Designing a minibinder against phosphoheptose isomerase

The binder covers a largely helical surface of bacterial phosphoheptose isomerase, where nonpolar side chains lie among charged and polar ones. It is a 90-residue minibinder, and every mutation below is made in its chain. All structures and binding effects here are computed, and none of these binders has been made or measured.

Target sequence: MDSTRGEASGTEALYPFLSPAHTDVGGVLNEVRRSTQDKVREIMALREQVRLRDGRKLVECAEAMAERFRAGARLFAFGNGGSSTDAQDLASLFLHPGPGWRALPAFGLTSDIAVVTALSNDVGFDVVFARQIGAFGRPQDIAVGLSTSGNSANLLRAFDEAARRGMLTVGIAGDRGGKMAESAGIHHLFVVPSASVHRIQEAQTTLYHALWELTATALGPAD

Starting binder, the first running best: SGSEDEEIREIVREAAEAVKNMSLEEAKKVLDEAPIRTAKDAIKAGGVLITKILKVFIPGISEEEIMKQVRKLAKEIRGIMPDTPKRDLL

The two are predicted to dock like this:
Amino acid sequence: MDSTRGEASGTEALYPFLSPAHTDVGGVLNEVRRSTQDKVREIMALREQVRLRDGRKLVECAEAMAERFRAGARLFAFGNGGSSTDAQDLASLFLHPGPGWRALPAFGLTSDIAVVTALSNDVGFDVVFARQIGAFGRPQDIAVGLSTSGNSANLLRAFDEAARRGMLTVGIAGDRGGKMAESAGIHHLFVVPSASVHRIQEAQTTLYHALWELTATALGPAD
Amino acid sequence: SGSEDEEIREIVREAAEAVKNMSLEEAKKVLDEAPIRTAKDAIKAGGVLITKILKVFIPGISEEEIMKQVRKLAKEIRGIMPDTPKRDLL
């Protein structure tokens, strides 16, 4: 065994069972798998907690979204950093829900990086989402914004524009909601009560999947 | 399934490349800090640490032997969390 990288000394403080002098590799791997399972169980418990807390609000929001989709709505999803990935995944879930489910028009506002960079350079990053909503948004449409902090200026500007245009506005935030919790322009706001960016993003996935399922159920199957 | 074995192989190959420049402590942080939305995310994160441990303590370990351990993790995780977020609410 050529283990010369010094990993054992630092790792012993975190994982005493990883000492080269006392290594049972099978036992170590069992502990890694158990630790991974424990993390997954914690995430699933947080998701359940959010479902139980926000269930009525989720139904109310989904019924509003279904009404908008019946009126021909398109959904515009937006967010920054990891929340931009979540916004794209949310849009994909509505557009490509799988067999038996109605495809619903949905777009992520970060999907065209050339548009985002051009708007950022020409008019400012604070308005990259608001300008796209201004160009494409119609009163029946839906705006969904995701933020871990709830304080992103470009989301707040986007929600203000969406509300001004009569769109249904849905926010998903973390911590205590930040400035999004103070906004009159957000009709339905969900706040994941965690300060951990990773935990917030993990729980937001459950929230927008629940919103999709409830919305799709209210609209009925594709045939 | 050949498709599942191909998925596990891709996970192991990505992990093997990633851990070349990691300490054991850094590999542990990957698991601790990884955002986990789906079972695949958890398998990737745990797979990084499994792969690093195996390469440190069994130099020259084959890809297939690493895959055996990651498959075991995958089976365990998929018993807890779906490959896609569950749609069941209330």

Trial 1. What do F57M, P85F, L89E and L90K do together? Phe57 touches target Leu18, Thr23 and Val25, Pro85 has no steady partner, and Leu89 and Leu90 meet target Ala210 and Gly55, respectively.

Prediction: Binding is about unchanged, so the start is kept. In a shifted pose, Phe85 reaches target His209, Trp212 and Glu213, Met57 keeps only Val25, and positions 89 and 90 let go. Gains and losses may cancel.

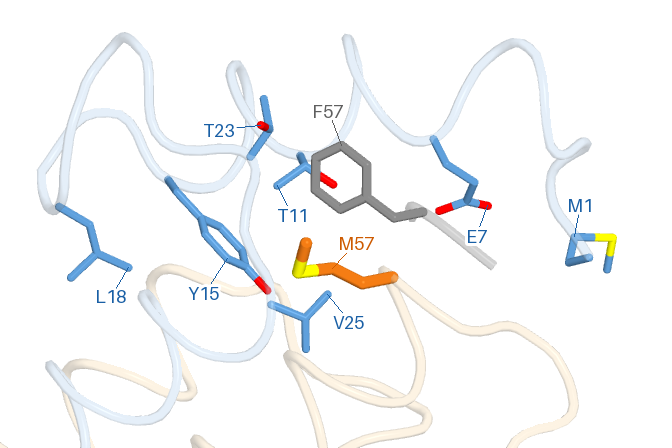
F57M near target Leu18, Thr23 and Val25, with the old side chain gray, the new one orange and target residues blue. Only one of the repeated predictions is pictured each time, with dashes for its possible hydrogen bonds; the text counts only contacts that most of the models share.

Trial 2. What about L31M, A34G, L73Y and I77Q? Leu31, Leu73 and Ile77 surround target Thr36, with Ile77 also covering Gln37 and Val40, while Ala34 grazes target Lys39.

Prediction: The set is predicted to diminish binding. The pose moves, and although Tyr73 hydrogen-bonds to target Thr36, Gln77 loses Gln37 and Val40. Thinner nonpolar packing may contribute.

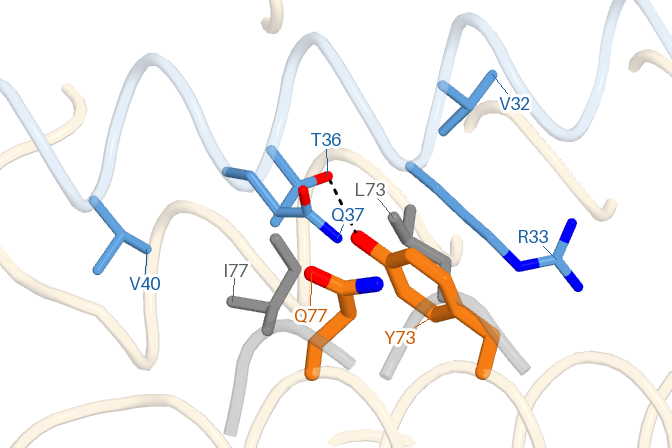
I77Q and L73Y beside target Arg33, Thr36, Gln37 and Val40.

Trial 3. How does K86Y fare? Lys86, in the binder's tail, has no steady target contact.

Prediction: It is predicted to boost binding and joins the running best. Tyr86 lies against target Thr206, His209, Ala210 and Glu213, hydrogen-bonding to the last. Binder Arg37, Pro85 and Arg87 gain polar contacts too, suggesting that the ring anchors the tail and settles nearby residues.

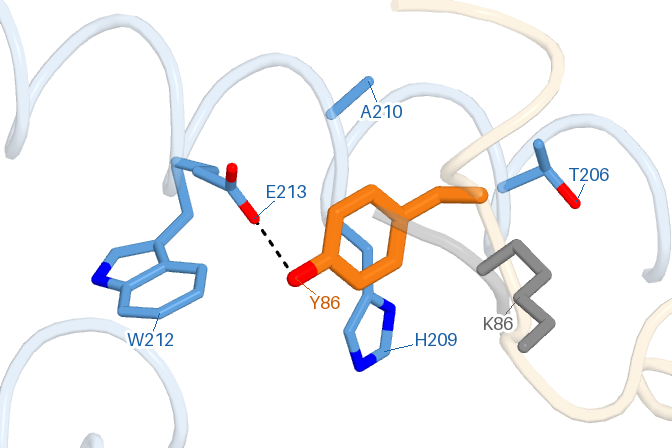
K86Y with target Thr206, His209, Ala210 and Glu213.

Trial 4. What follows from E33P, L49Q, I53F and L73E? Glu33 grazes target Lys39 and His198, Leu49 meets target Val32, Ile53 target Val28 and Leu29, and Leu73 target Arg33 and Thr36.

Prediction: Diminished binding is expected. The binder shifts, Gln49 scarcely reaches target Val32, and two backbone hydrogen bonds to target Lys39 disappear. Making two leucines polar is one plausible cause.

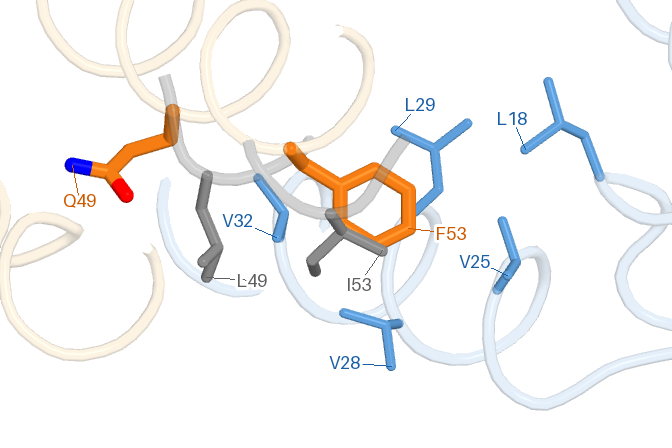
I53F and L49Q near target Val25, Val28, Leu29 and Val32.

Trial 5. And A34Y, P35V, Y86R and L89F? Ala34's backbone bonds to target Lys39, and Pro35 brushes target Glu202. Tyr86 and Leu89 share target Thr206 and Ala210.

Prediction: These are predicted to diminish binding. Phe89 stays packed, but Arg86 leaves both shared residues and Tyr34 lacks the backbone bond. Either loss could matter.

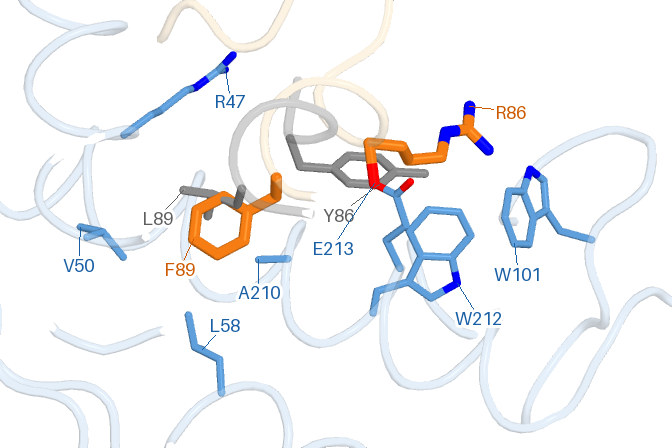
L89F and Y86R with target Val50, Leu58, Ala210, Trp212 and Glu213.

Trial 6. What does R37S do? Arg37 forms a salt bridge with target Asp86, a hydrogen bond with target Thr205 and a backbone bond with target Arg47.

Prediction: Modelled binding diminishes. Ser37 keeps only the backbone bond, probably being too short for the others, and the tail loses contact with target His209.

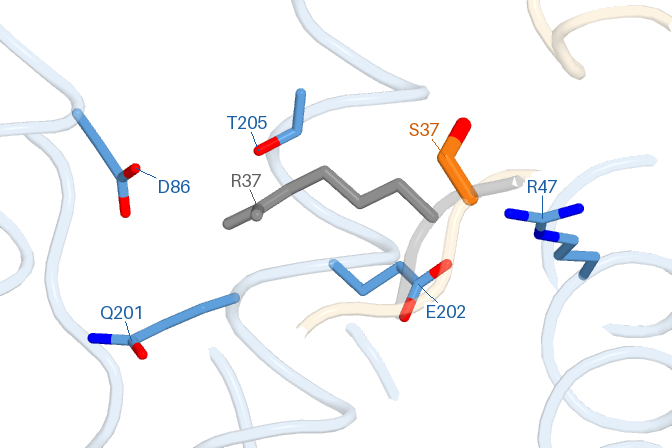
R37S among target Arg47, Asp86, Glu202 and Thr205.

Trial 7. What comes of A18K, A39S, V56L and E63D? None of these helical binder positions steadily touches the target.

Prediction: The group is predicted to boost binding and is carried forward alongside K86Y. The new residues make no steady target contacts either, so contacts do not explain the gain.

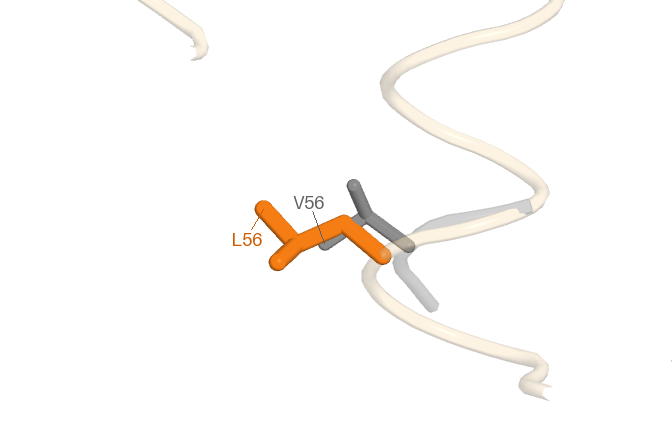
V56L, with no target residue close enough to draw.

Trial 8. How about L49F, where Leu49 rests on target Val32?

Prediction: Computed binding holds about level, and Leu49 stays. Phe49 also covers Val32, so either nonpolar side chain seems adequate.

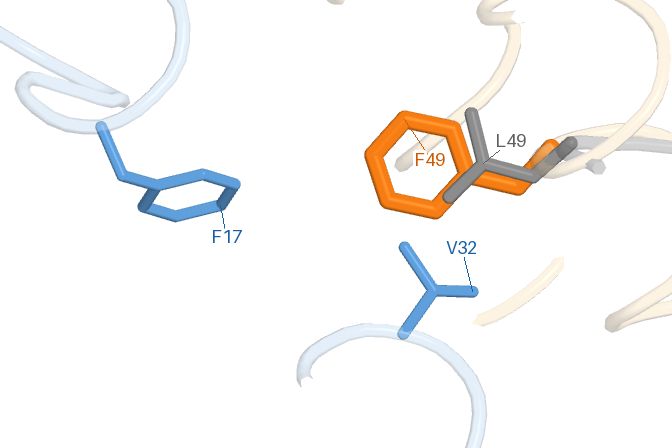
L49F beside target Phe17 and Val32.

Trial 9. What do E25A, L54I, F57W and R87I bring? Glu25 has no steady partner, Leu54 touches target Leu29, Phe57 target Val25, and Arg87 pairs with target Glu213.

Prediction: They are predicted to diminish binding sharply. Ile54 and Trp57 keep those partners, but Ile87 trades the salt bridge for packing elsewhere, and Tyr86 leaves target Thr206 and Ala210. A disturbed tail may be responsible.

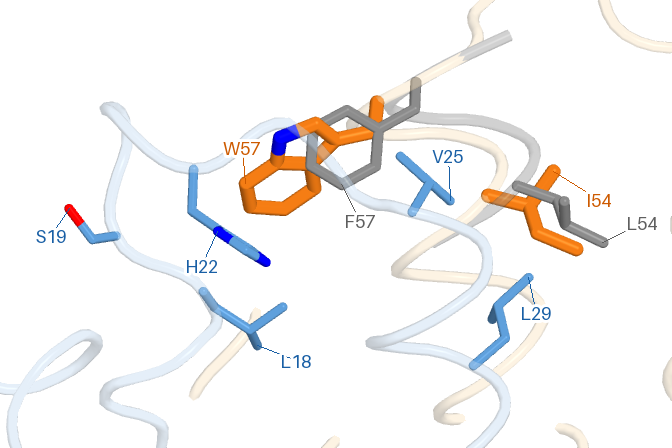
F57W and L54I near target Leu18, Val25 and Leu29.

Trial 10. What happens with L54E, given that Leu54 lies against target Leu29?

Prediction: Binding is expected to diminish. Glu54 still touches Leu29, but the pose shifts and backbone bonds to target Lys39 and Glu202 are lost. A charge probably suits this nonpolar neighbour poorly.

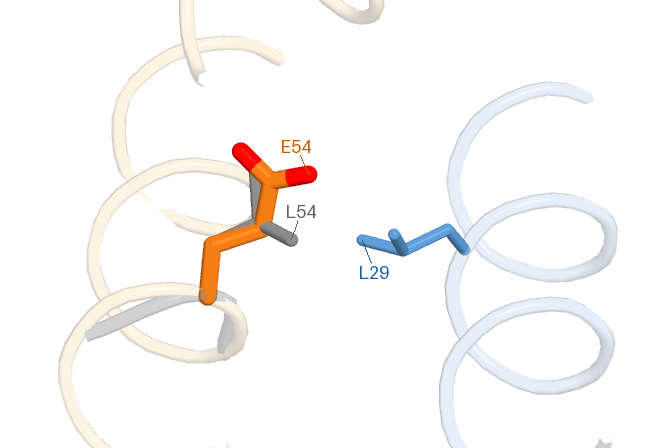
L54E beside target Leu29, with the old binder laid onto the new pose.

Trial 11. What does E33K change? Glu33 only skims target Lys39 and His198.

Prediction: The reversal is predicted to diminish binding. Lys33 skims the same pair, so contacts explain little, though a positive charge near target Lys39 may be unfavorable.

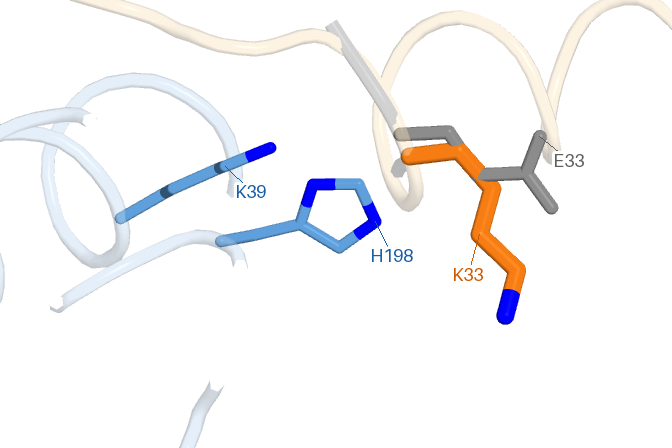
E33K with target Lys39 and His198.

Trial 12. How do R37G, L54Y, Y86F and D88Y fare? Arg37 and Tyr86 hydrogen-bond to target Thr205 and Glu213, respectively, Leu54 meets target Leu29, and Asp88 pairs with target Arg47.

Prediction: Together they diminish predicted binding. Tyr88 bonds to target Arg51, but the Arg47 salt bridge goes, and Gly37 loses target Glu202 and Thr205. These losses may outweigh the gains.

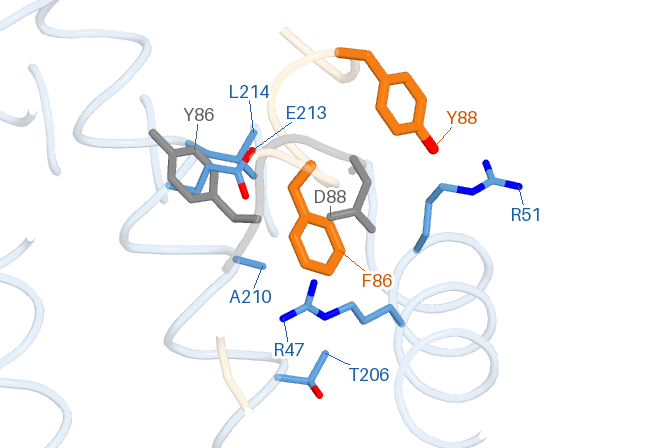
Y86F and D88Y near target Arg47, Arg51 and Glu213, with the old binder laid onto the new pose.

Trial 13. What about I77R? Ile77 sits against target Thr36, Gln37 and Val40.

Prediction: This is predicted to diminish binding greatly. The binder moves, and Arg77 retains only Gln37. Like glutamine earlier, it loses Val40, suggesting that the site prefers a compact nonpolar side chain.

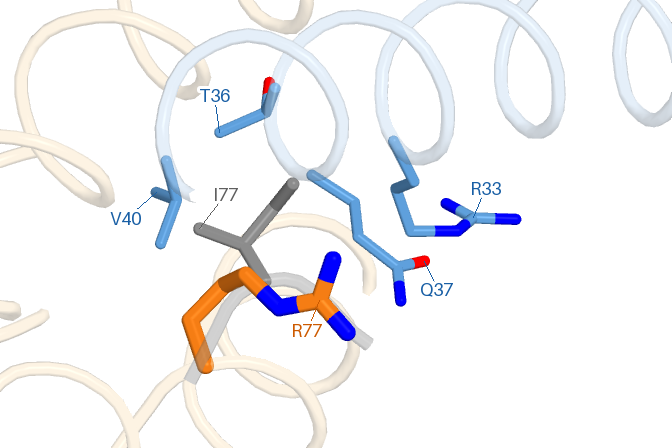
I77R with target Arg33, Thr36, Gln37 and Val40.

Trial 14. What results from K28R, D32S, I36F and Y86F? Lys28 has no steady partner, Asp32's backbone bonds to target Lys39, Ile36 touches target Lys39 and Ile43, and Tyr86 bonds to target Glu213.

Prediction: Greatly diminished binding is expected. Phe36 adds contacts, but Phe86 leaves target His209, Ala210 and Glu213 for Arg47, Val50 and Arg51. The missing hydroxyl may matter, though it is not tested alone.

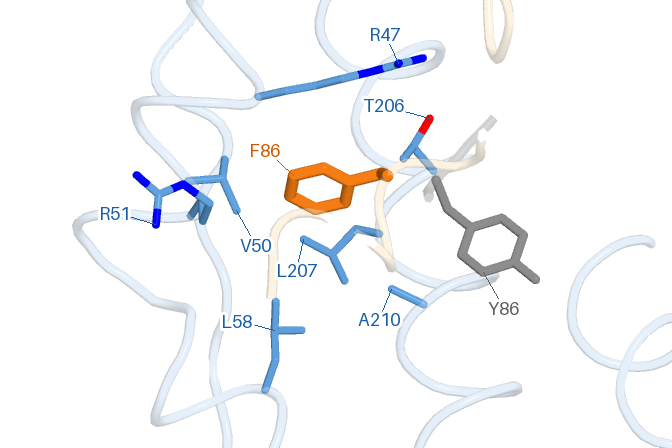
Y86F among target Arg47, Val50, Arg51 and Thr206.

Trial 15. What does Y86K do alone? Tyr86 contacts target Thr206, His209, Ala210 and Glu213.

Prediction: Restoring lysine is predicted to diminish binding steeply. The pose shifts, Lys86 merely brushes target Trp101, and binder Pro85 and Asp88 lose polar contacts. This supports tyrosine's role as an anchor.

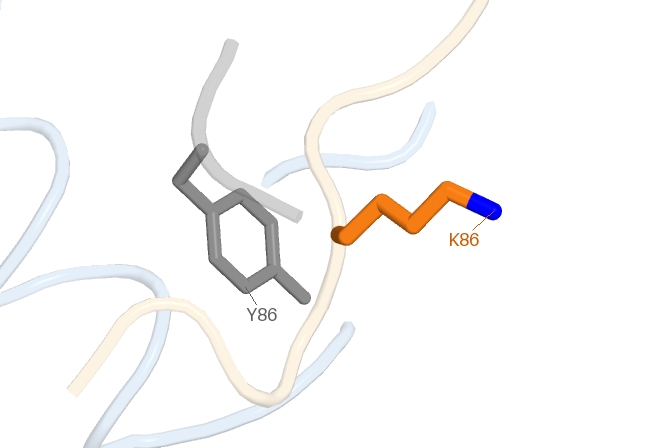
Y86K, with the old binder laid onto the new pose and no target residue close enough to draw.

Trial 16. And L89A? Leu89 nestles among target Arg47, Arg51, Thr206, Leu207 and Ala210.

Prediction: Computed binding diminishes by a wide margin. Ala89 only grazes Arg51, and is probably too small to fill the space between the two target helices.

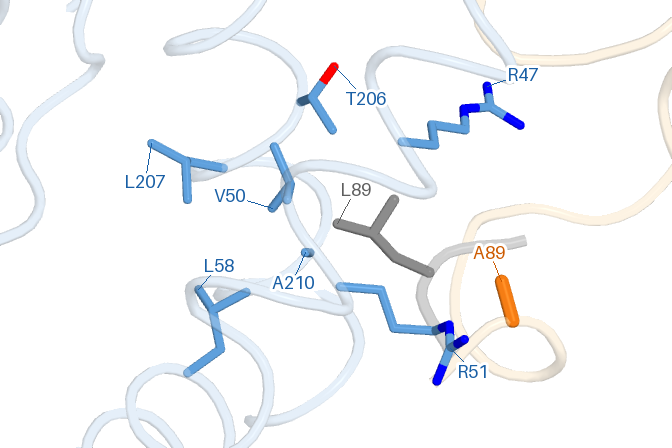
L89A with target Arg47, Arg51, Thr206, Leu207 and Ala210.

Trial 17. What follows from K28Y, E33W, L49W and L73Y? Lys28 lacks a steady partner, Glu33 skims target Lys39 and His198, Leu49 meets target Val32, and Leu73 target Arg33 and Thr36.

Prediction: The set is predicted to diminish binding severely. Trp33 settles on target His198 and Trp49 adds Thr36, but Tyr73 loses target Arg33 and binder Ile50 loses target Leu29. The combined bulk may disrupt the fit.

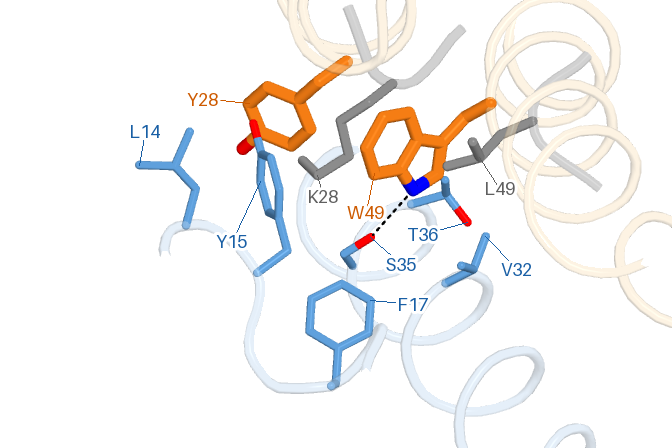
L49W and K28Y near target Tyr15, Phe17, Val32 and Thr36.

Trial 18. How does K72L fare? Lys72 touches target Arg33, bringing two positive charges close.

Prediction: Little change in binding is expected, and Lys72 stays. Leu72 keeps the contact without the charge, suggesting that the repulsion costs little.

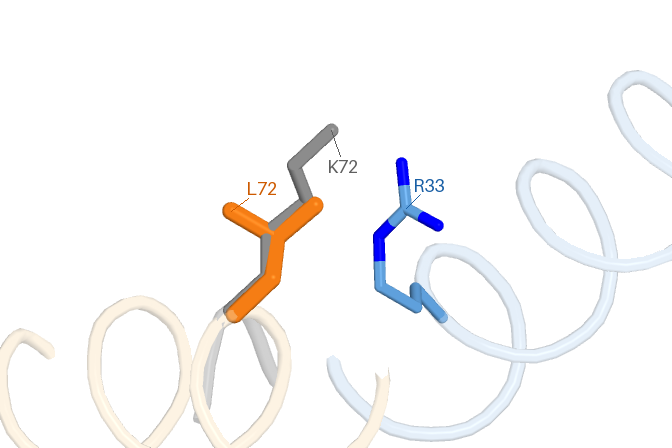
K72L beside target Arg33.

The overall best is the design from trial 7, carrying A18K, A39S, V56L, E63D and K86Y. It is predicted to bind far better than the start, with a confidently modelled interface.

Final sequence: SGSEDEEIREIVREAAEKVKNMSLEEAKKVLDEAPIRTSKDAIKAGGVLITKILKLFIPGISDEEIMKQVRKLAKEIRGIMPDTPYRDLL

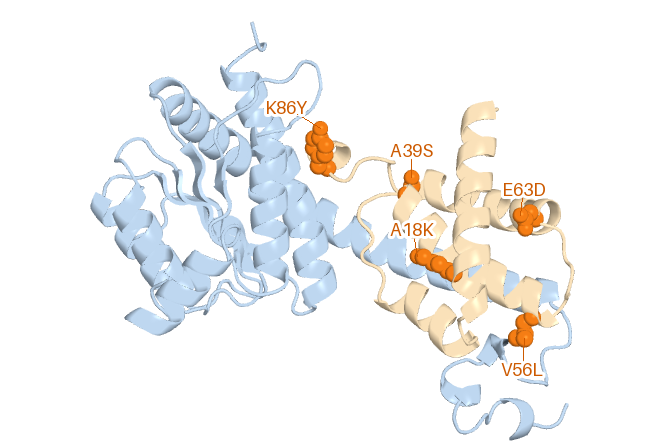
The final complex, with the target pale blue, the binder pale orange and side chains that differ from the start as orange spheres.

What does this target want from a binder? Along the target helix from Val25 to Met44, the predictions favor a nonpolar face, supplied by binder Leu49, Ile50, Ile53, Leu54, Phe57, Leu73, Ile77, Ile80 and Met81. In the tail, they favor tyrosine at 86, packed against target His209 and Ala210 and bonded to Glu213, and a nonpolar side chain of leucine's size at 89. Arginine at binder position 37 reaches target Thr205, while binder Arg87 and Asp88 supply salt bridges whose separate worth is untested.

The predictions tolerate phenylalanine at binder position 49 and leucine at 72. They argue against glutamate at 54, arginine at 77, lysine at 33 or 86, shortening 37 or 89, and adding several bulky aromatics at once.